User: My target is a Coat F domain-containing protein from Erysipelotrichales, possibly one domain of it: MNTSIIENLMYNQLFLAANYDLIISIAPNKDIKTRLHNFSADCKNNATFLDHFYQEINNTSFYPLLQKPVFHGNFKESLLWILNYIENSYRMFHINGYKKTYSEKEAKLLNYIAGNLNNHCIGVTQMLLTKNC

My starting binder is an antibody Fv: VH: QVQLVQSGAEVKKPGASVKVSCKASGYTFLNYYMHWVRQAPGQGLEWMGRIYPRFILTKYAPRLQDRVTMTRDTSTSTVYMELSSLRSEDTAVYYCARSGDLAYLGIAYWGQGTTVTVSS VL: DVVMTQSPLSLPVTLGQPASISCKSSQSLFRPVVPPSLNWFQQRPGQSPRRLIYETSKRASGVPDRFSGSGSGTDFTLKISRVEAEDVGVYYCMQSLFFPYTFGQGTRLEIK

A model of the two together, with the target as the first chain:
């Protein structure tokens, strides 16, 4: 992976984490708060693993300048926005995980993150089906 | 509860190698960086490197890069640090230490240390 | 390598009084958006190091609120608002922004 691709993938995960963090305090119950916290932690860890490859190229960590996450009026609308963002993120990691020019370690990481995002998609959909959402 | 249990003290001659183990428990072994830090007698702390066990992502201090190797065994939740071509200046206490949630959050939990003595 | 310089190297303090330890880096640790990757550890006599502070000012779990960290750029400070007998030991700062990660020389805190 080149520097530009790594930066975009890290931005994607850190921005998703920021959007999860924004809505934890207004989640309707403790189970949803816990799940959102865990999803945010997943994204932050994924960015750290991507940063390993950045560090190999640049000898320092990358810290993207994130756009401010946007509150979408209420919890449910925020989850709908997050669900759409997850779908696009999954597609990005899934497609990159099959590029032949990437190393075995790079491909394993990208597929691991794609798996995480699929689990997030299922989890957020389940939250949207909850009466209190 | 996070626990890092290291192998016992070692005495080595110059030019030999040493391999120190660090067995992890109380957390998901594959999900955190493991660092190695050493402390020579009466001296401060020196970061040696780190390994991410899931993908075997290693980073070594440039001064030690030619002599240090970090490995892991997923079945025993154990990280290993091997230092070759030992010199008397390598006499130190060697610590394994687990990261926080992100790499730049530094080092969170420390093992008990392993004394390595290099003498003729 | 980024050099981390602590002062003082020896810090005798009267029980119950405040203590302050300085850590200066040879390069700026400034990061846009996030706090500097500056950490503080305590090593009690005969023990392994223990994390006190990460990201300049965040206390690790189980660390008393009498410990606080601050700073920016190249200048960082660890403060103990009221020194207790259990605080005796050596204190280290560490930067984890630039490869390799580097520690300060340590500050020995003793009770007068």
């Amino acid at each position: 992976m080149n520097t530009s691709i790594i930066e975009n993938l890290m931005y994607n995960q850190l921005f998703l984490a920021a959007n999860y963090d924004l809505i934890i305090s207004i989640a309707p119950n403790k189970d949803i708060k816990t799940r959102l916290h865990n999803f945010s932690a997943d994204c932050k860890n994924n960015a750290t693993f991507l940063d390993h490859f950045y560090q190999e190229i640049n000898n320092t960590s990358f810290y993207p300048l994130l756009q401010k996450p946007v509150f979408h009026g209420n919890f449910k609308e925020s989850l709908l926005w997050i669900l759409n963002y997850i779908e696009n993120s999954y597609r990005m990691f899934h497609i990159n995980g099959y590029k032949k020019t990437y190393s075995e370690k790079e491909a394993k990481l990208l597929n691991y993150i794609a798996g995480n995002l699929n689990n997030h998609c299922i989890g957020v959909t389940q939250m949207l089906l909850t009466k209190n959402c | 509860q996070v626990q890092l249990v290291q192998s016992g003290a070692e005495v080595k001659k110059p030019g030999a190698s040493v391999k120190v183990s660090c067995k992890a428990s109380g957390y998901t072994f594959l999900n955190y960086y493991m660092h190695w830090v050493r402390q020579a007698p009466g001296q401060g702390l020196e970061w040696m490197g780190r390994i991410y066990p899931r993908f075997i992502l290693t980073k070594y201090a440039p001064r030690l890069q030619d002599r240090v190797t970090m490995t892991r065994d997923t079945s025993t939740s154990t990280v290993y640090m091997e230092l070759s071509s030992l010199r008397s200046e390598d006499t130190a206490v060697y610590y394994c230490a687990r990261s926080g949630d992100l790499a730049y959050l530094g080092i969170a939990y420390w093992g008990q240390g392993t004394t390595v003595t290099v003498s003729s | 390598d980024v050099v981390m310089t602590q002062s003082p190297l020896s810090l005798p303090v009267t029980l119950g009084q405040p203590a302050s330890i300085s850590c200066k880096s040879s390069q700026s640790l400034f990061r846009p958006v996030v706090p500097p990757s500056l950490n503080w550890f305590q090593q009690r006599p005969g023990q392994s190091p223990r994390r006190l502070i990460y990201e300049t000012s965040k206390r690790a779990s189980g660390v008393p609120d009498r410990f606080s960290g601050s700073g920016s750029g190249t200048d960082f400070t660890l403060k103990i608002s009221r020194v207790e007998a259990e605080d005796v030991g050596v204190y280290y700062c560490m930067q984890s922004l630039f490869f390799p990660y580097t520690f300060g020389q340590g500050t020995r805190l003793e009770i007068k």

Where do they meet?

Reply: H: and L: mark the binder's heavy and light chains, unprefixed residues are the target's, and numbering is sequential along each chain. The heavy chain mainly covers a helical surface including Thr48, Phe49, His52, Gln55, Lys105 and Tyr112. The light chain meets a loop at Asn59, Thr60, Tyr63 and Leu65. All structures and outcomes here come from computation, not from experiment.

User: Taking that design as the incumbent, the one to beat, how does H:Y104F + L:R31K compare?

Reply: This mutant is inferior by the score. H:Tyr104 and L:Arg31 both rest against Tyr63 in the incumbent. The mutations remove a hydroxyl and trade a flat guanidinium group for an amine. Either could matter, but the mutant has no reliable pose to tell us which.

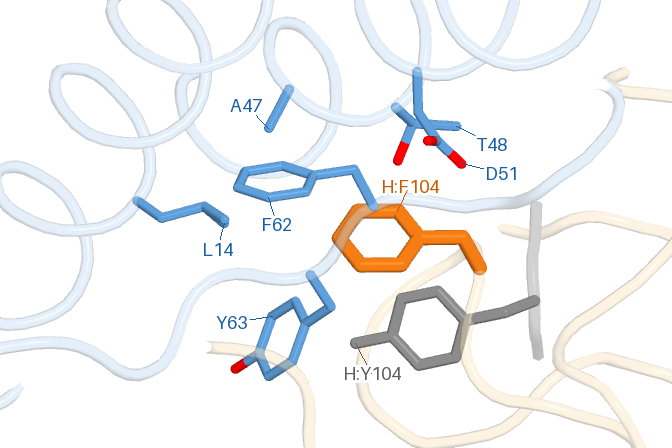
H:Y104F is shown near Thr48, Asp51 and Tyr63, with the old side chain gray, the new one orange and target residues blue. In every panel, a dashed line is a polar contact in that particular model; some don't hold up in repeat predictions, and the text doesn't count them.

User: What about H:I56D + L:V33N?

Reply: The pair is expected to help greatly, and this mutant becomes the incumbent. L:Asn33 lies against Leu65 as the valine does, while H:Asp56 loses the isoleucine's backbone hydrogen bond to Lys105. The binder shifts: H:Asn31 and H:Tyr52 gain hydrogen bonds to Asn45, and H:Tyr52 moves from Phe49 to Thr48. Polar side chains may suit these positions better than hydrophobic ones, but neither mutation can be credited alone.

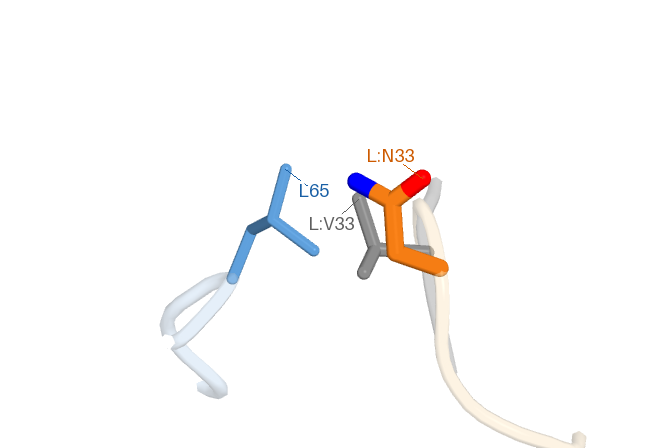
L:V33N is shown beside Leu65, with the old binder laid onto the new pose.

User: And L:N33M?

Reply: It is far inferior by the score. The asparagine in CDR-L1 touches Leu65, whereas the methionine mutant cannot be placed with confidence. Valine and asparagine both fit here, so methionine's length may be the problem.

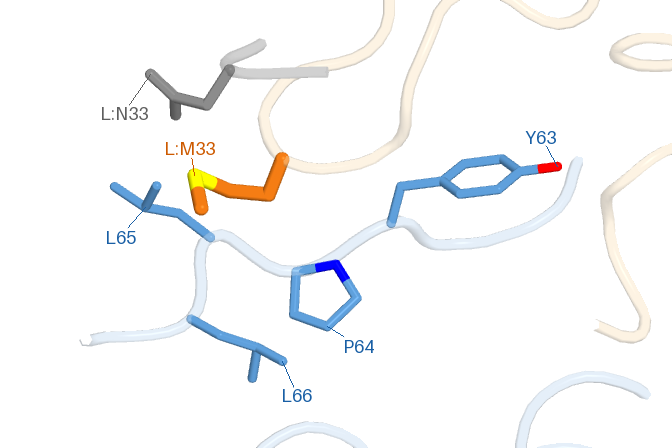
L:N33M is shown near Tyr63 and Leu65, with the mutant laid onto the earlier pose.

User: How does H:N31H fare?

Reply: It is expected to hurt. Histidine preserves this CDR-H1 position's hydrogen bond to Asn45 and also packs against that residue. However, H:Tyr52 loses its own bond to Asn45 and picks up Phe49, which suggests that the larger ring disturbs the neighbouring polar contacts.

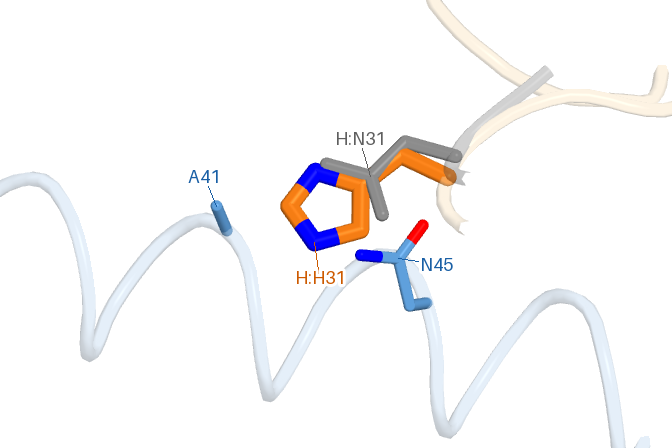
H:N31H is shown with Ala41 and Asn45.

User: What does L:F99R do?

Reply: By the score, this mutant is inferior. L:Phe99 in CDR-L3 lies against Gln55, Asn59 and Thr60. Arginine keeps the backbone-to-backbone bond with Asn59 and adds hydrogen bonds to Gln55 and Ser61, but leaves Thr60. Both heavy-chain bonds to Asn45 also disappear, and the new bonds apparently do not repay these losses.

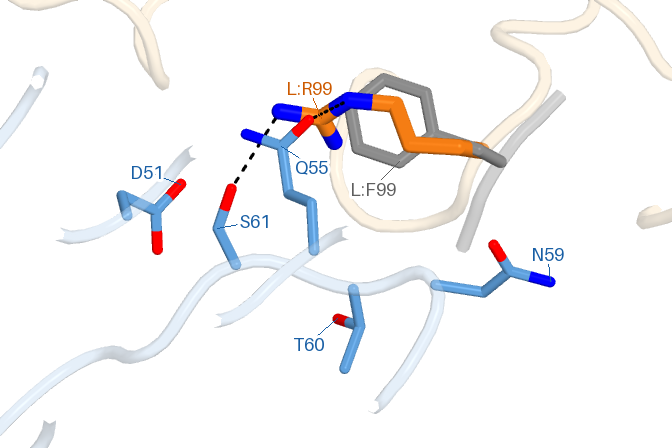
L:F99R is shown among Gln55, Asn59, Thr60 and Ser61.

User: What about H:R50Y?

Reply: This is expected to hurt badly. H:Arg50 in CDR-H2 hydrogen-bonds to Gln55, and with tyrosine there is no dependable pose. A rigid, neutral ring probably cannot reproduce the reach and bonding geometry of arginine.

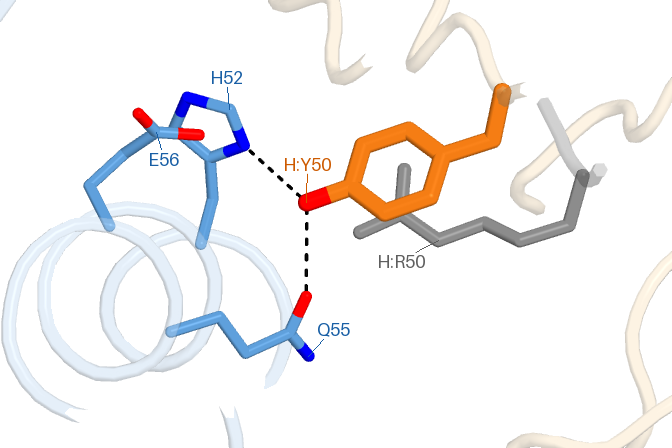
H:R50Y is shown with His52, Gln55 and Glu56.

User: And L:P32W?

Reply: The mutant is inferior by the score. The CDR-L1 proline has no lasting target contact, while tryptophan reaches Leu66 and Lys68. The binder shifts, though, and H:Asn31 and H:Tyr52 lose their bonds to Asn45. Extra packing at this edge seems to come at a cost elsewhere.

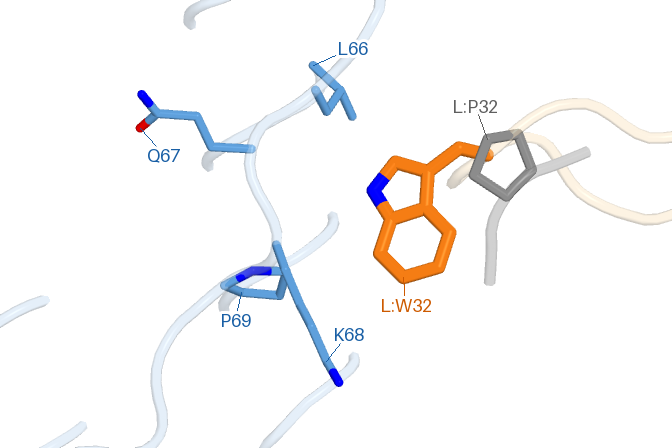
L:P32W is shown near Leu66 and Lys68, with the old binder laid onto the new pose.

User: How does H:F55M + H:A103Y compare?

Reply: It is about level by the score, so the incumbent stays. H:Met55 keeps the phenylalanine's contact with Phe49 but gives up Tyr112. In CDR-H3, H:Ala103 touches only Thr48, whereas tyrosine also reaches Met10, Leu14, Ala47, Asp51 and Ser61, and hydrogen-bonds to the Phe62 backbone. The mutations may offset each other, or each may matter little.

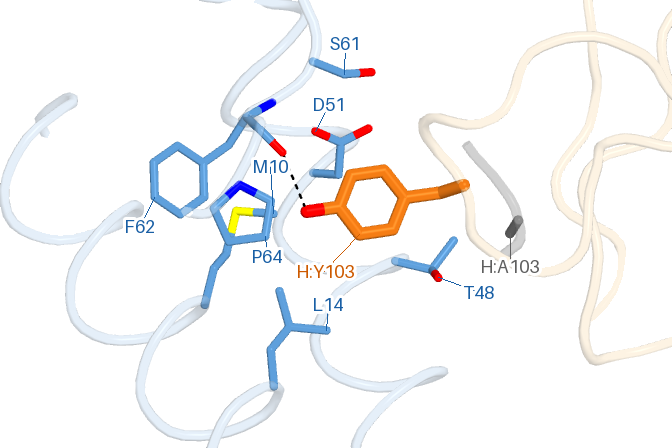
H:A103Y is shown with Met10, Leu14, Thr48, Asp51 and Phe62.

User: What happens with H:N31M?

Reply: It is expected to hurt severely. Methionine lacks the amide that H:Asn31 offers Asn45, and the mutant's placement is uncertain. Since histidine keeps a bond there and still falls short, size may matter as well as polarity.

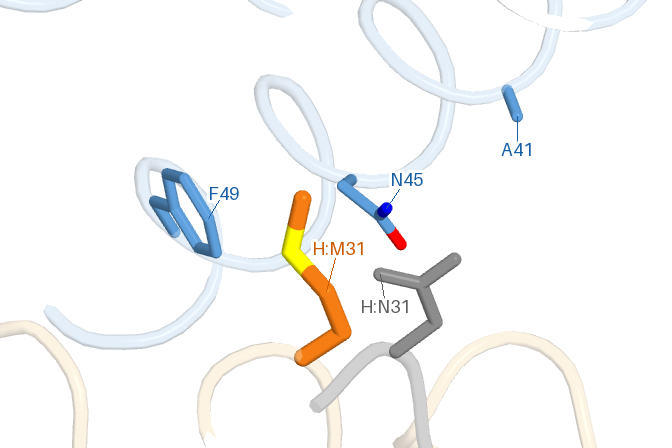
H:N31M is shown near Ala41, Asn45 and Phe49.

User: And L:F99R + L:P100S?

Reply: That mutant is far inferior by the score. L:Phe99 holds the target loop around Asn59, while L:Pro100 makes no consistent contact. With both replaced, no trustworthy pose emerges. Arginine alone costs less, so the proline may support the interface indirectly by stiffening CDR-L3.

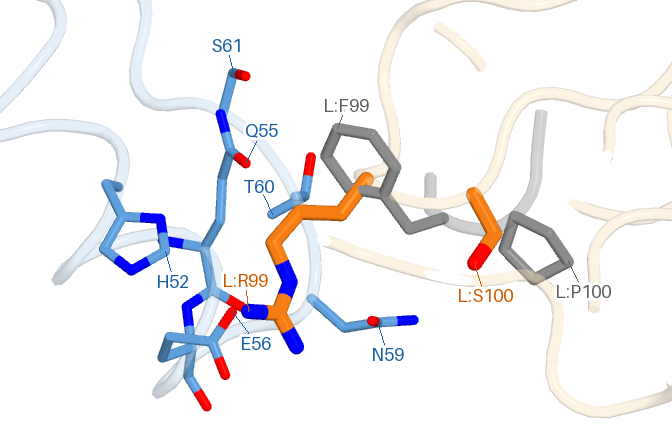
L:F99R + L:P100S is shown near Gln55, Asn59 and Thr60, with the mutant laid onto the earlier pose.

User: What about H:L102A?

Reply: It is expected to make little difference and is not carried forward. Shortening this CDR-H3 leucine removes its contact with Lys44. Elsewhere, H:Tyr104 leaves Ser61 and L:Arg31 gains a hydrogen bond to that residue's backbone. Packing against the flexible lysine appears dispensable.

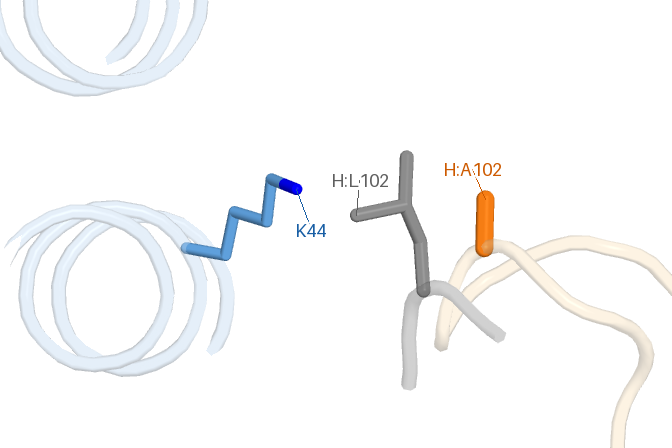
H:L102A is shown beside Lys44.

User: How does H:Y52L fare?

Reply: It is superior by the score and takes over as incumbent. The CDR-H2 tyrosine bonds to Asn45 and touches Thr48, whereas leucine settles against Phe49. As the binder shifts, H:Asn31 also releases Asn45, but H:Arg54 meets Tyr112, H:Phe55 meets Leu109, and the H:Asp56 backbone bonds to Lys105. A smaller hydrophobic side chain plausibly lets the loop seat better on the helices.

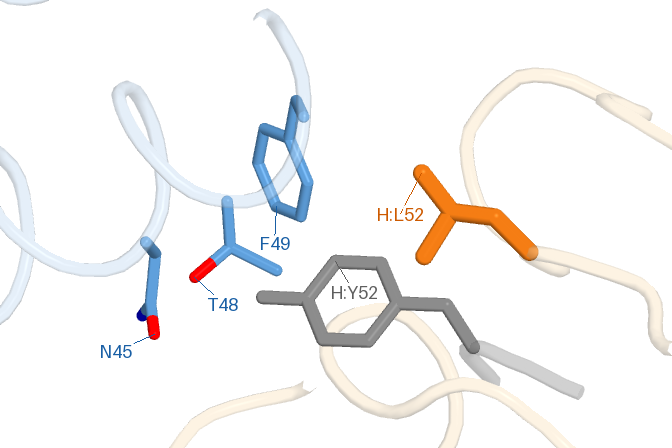
H:Y52L is shown with Asn45, Thr48 and Phe49.

User: And H:L52F?

Reply: Phenylalanine is expected to hurt a great deal. It touches Phe49 as leucine does, but H:Phe55 loses Phe49 and L:Leu97 loses its backbone bond to Thr60. With both tyrosine and phenylalanine ranking below leucine, an aromatic ring seems too bulky or rigid here.

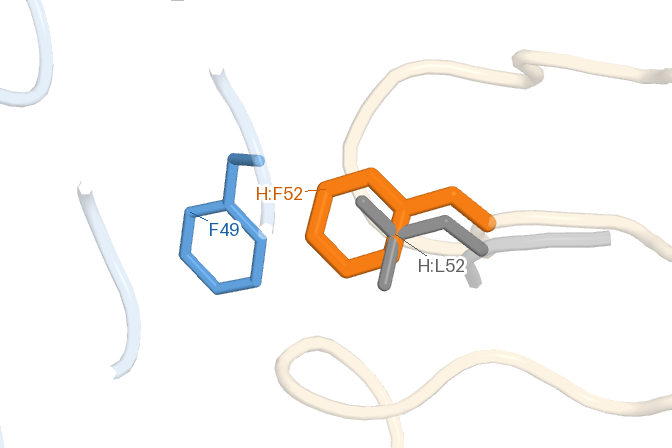
H:L52F is shown beside Phe49.

User: What does H:Y33N do?

Reply: It is expected to help, making this mutant the incumbent. The CDR-H1 tyrosine lies on Thr48 and bonds to its backbone, while asparagine hydrogen-bonds to His52 instead. H:Arg50 switches from bonding with His52 to packing against it, and H:Leu52 joins it there, although L:Phe99 loses a bond to Asn59. The short amide may give its neighbours room to close around the histidine.

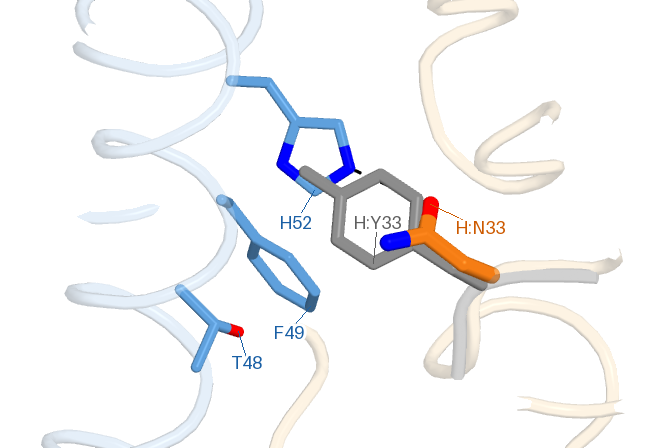
H:Y33N is shown with Thr48, Phe49 and His52.

User: What about H:N33G + H:L57V?

Reply: By the score, it is far inferior. Glycine drops the asparagine's bond to His52. Valine keeps the leucine's contacts with His52 and Lys105 but no longer reaches Phe53. H:Asn31 and H:Leu52 also come off Phe49, though H:Arg50 regains its bond to His52. Trimming both side chains probably leaves this patch underfilled, but their shares cannot be separated.

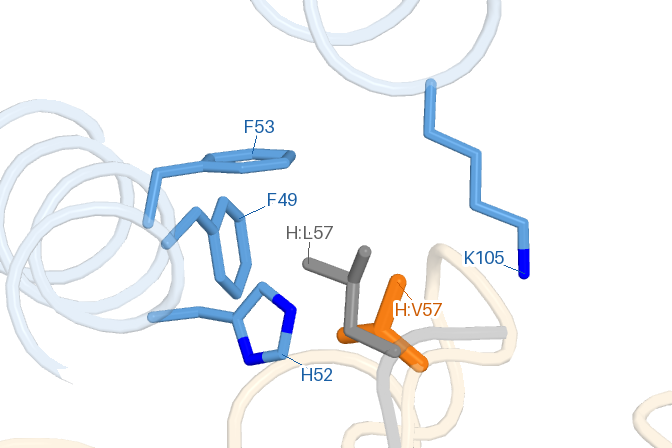
H:L57V is shown among Phe49, His52, Phe53 and Lys105.

User: How does H:R50H + H:R54I compare?

Reply: Together they are expected to hurt. H:Arg50 lies on His52 and bonds to Gln55, whereas histidine only grazes Gln55. H:Ile54 retains the arginine's contacts with Phe49 and Tyr112. The bond from H:Asn33 to His52 and a salt bridge from H:Asp56 to Lys105 both vanish. Lost reach at H:50 is a plausible cause, though the isoleucine may contribute.

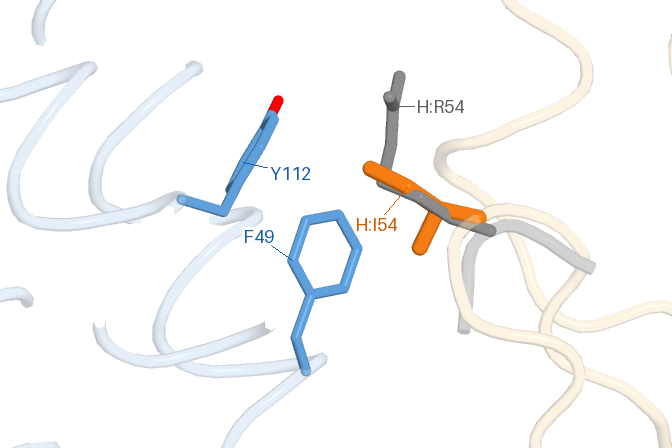
H:R54I is shown with Phe49 and Tyr112.

User: And H:N31W?

Reply: It is inferior by the score. In this incumbent H:Asn31 rests on Phe49, and tryptophan does too. H:Arg54, however, leaves Phe49 and sits near Lys108, another positive charge. The large ring may crowd the arginine into a less favorable spot.

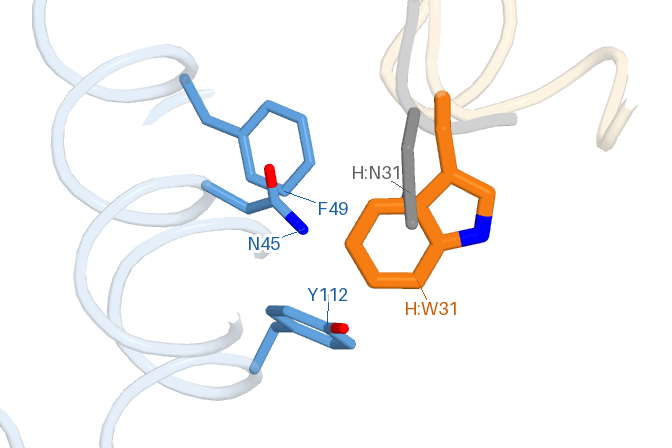
H:N31W is shown near Asn45, Phe49 and Tyr112.

User: Which design ranks best overall?

Reply: The one carrying H:Y33N + H:Y52L + H:I56D + L:V33N. It is far superior to the start by the score, and its interface is predicted with confidence.

Its sequence is: VH: QVQLVQSGAEVKKPGASVKVSCKASGYTFLNYNMHWVRQAPGQGLEWMGRILPRFDLTKYAPRLQDRVTMTRDTSTSTVYMELSSLRSEDTAVYYCARSGDLAYLGIAYWGQGTTVTVSS VL: DVVMTQSPLSLPVTLGQPASISCKSSQSLFRPNVPPSLNWFQQRPGQSPRRLIYETSKRASGVPDRFSGSGSGTDFTLKISRVEAEDVGVYYCMQSLFFPYTFGQGTRLEIK

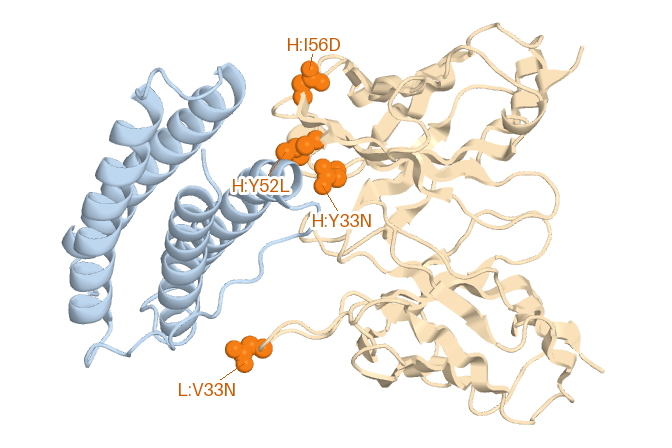
The whole final complex is shown with the target pale blue, the binder pale orange and the side chains that differ from the start as orange spheres.

User: So what does this target want from a binder?

Reply: On the helices, the predictions favor compact side chains around Phe49 and His52: asparagine at H:31 and H:33, and leucine at H:52. Beside them, H:Arg54 and H:Phe55 cover Phe49 and Tyr112, and H:Leu57 reaches Phe53. Charged residues supply polar links, with H:Arg50 bonding to Gln55, H:Lys59 pairing with Glu56, and H:Asp56 with Lys105.

Along the target loop, they favor aromatic L:Phe99 at Asn59 with L:Pro100 beside it, H:Tyr104 and L:Arg31 against Tyr63, and a short side chain such as asparagine at L:33 by Leu65. The advantage of that asparagine and H:Asp56 over the starting residues is seen only as a pair.

The predictions argue against larger residues at H:31, rings at H:50 or H:52, methionine at L:33, tryptophan at L:32, arginine at L:99, and trimming H:33 and H:57 together. They favor a close fit around Phe49 and His52 over simply adding contacts.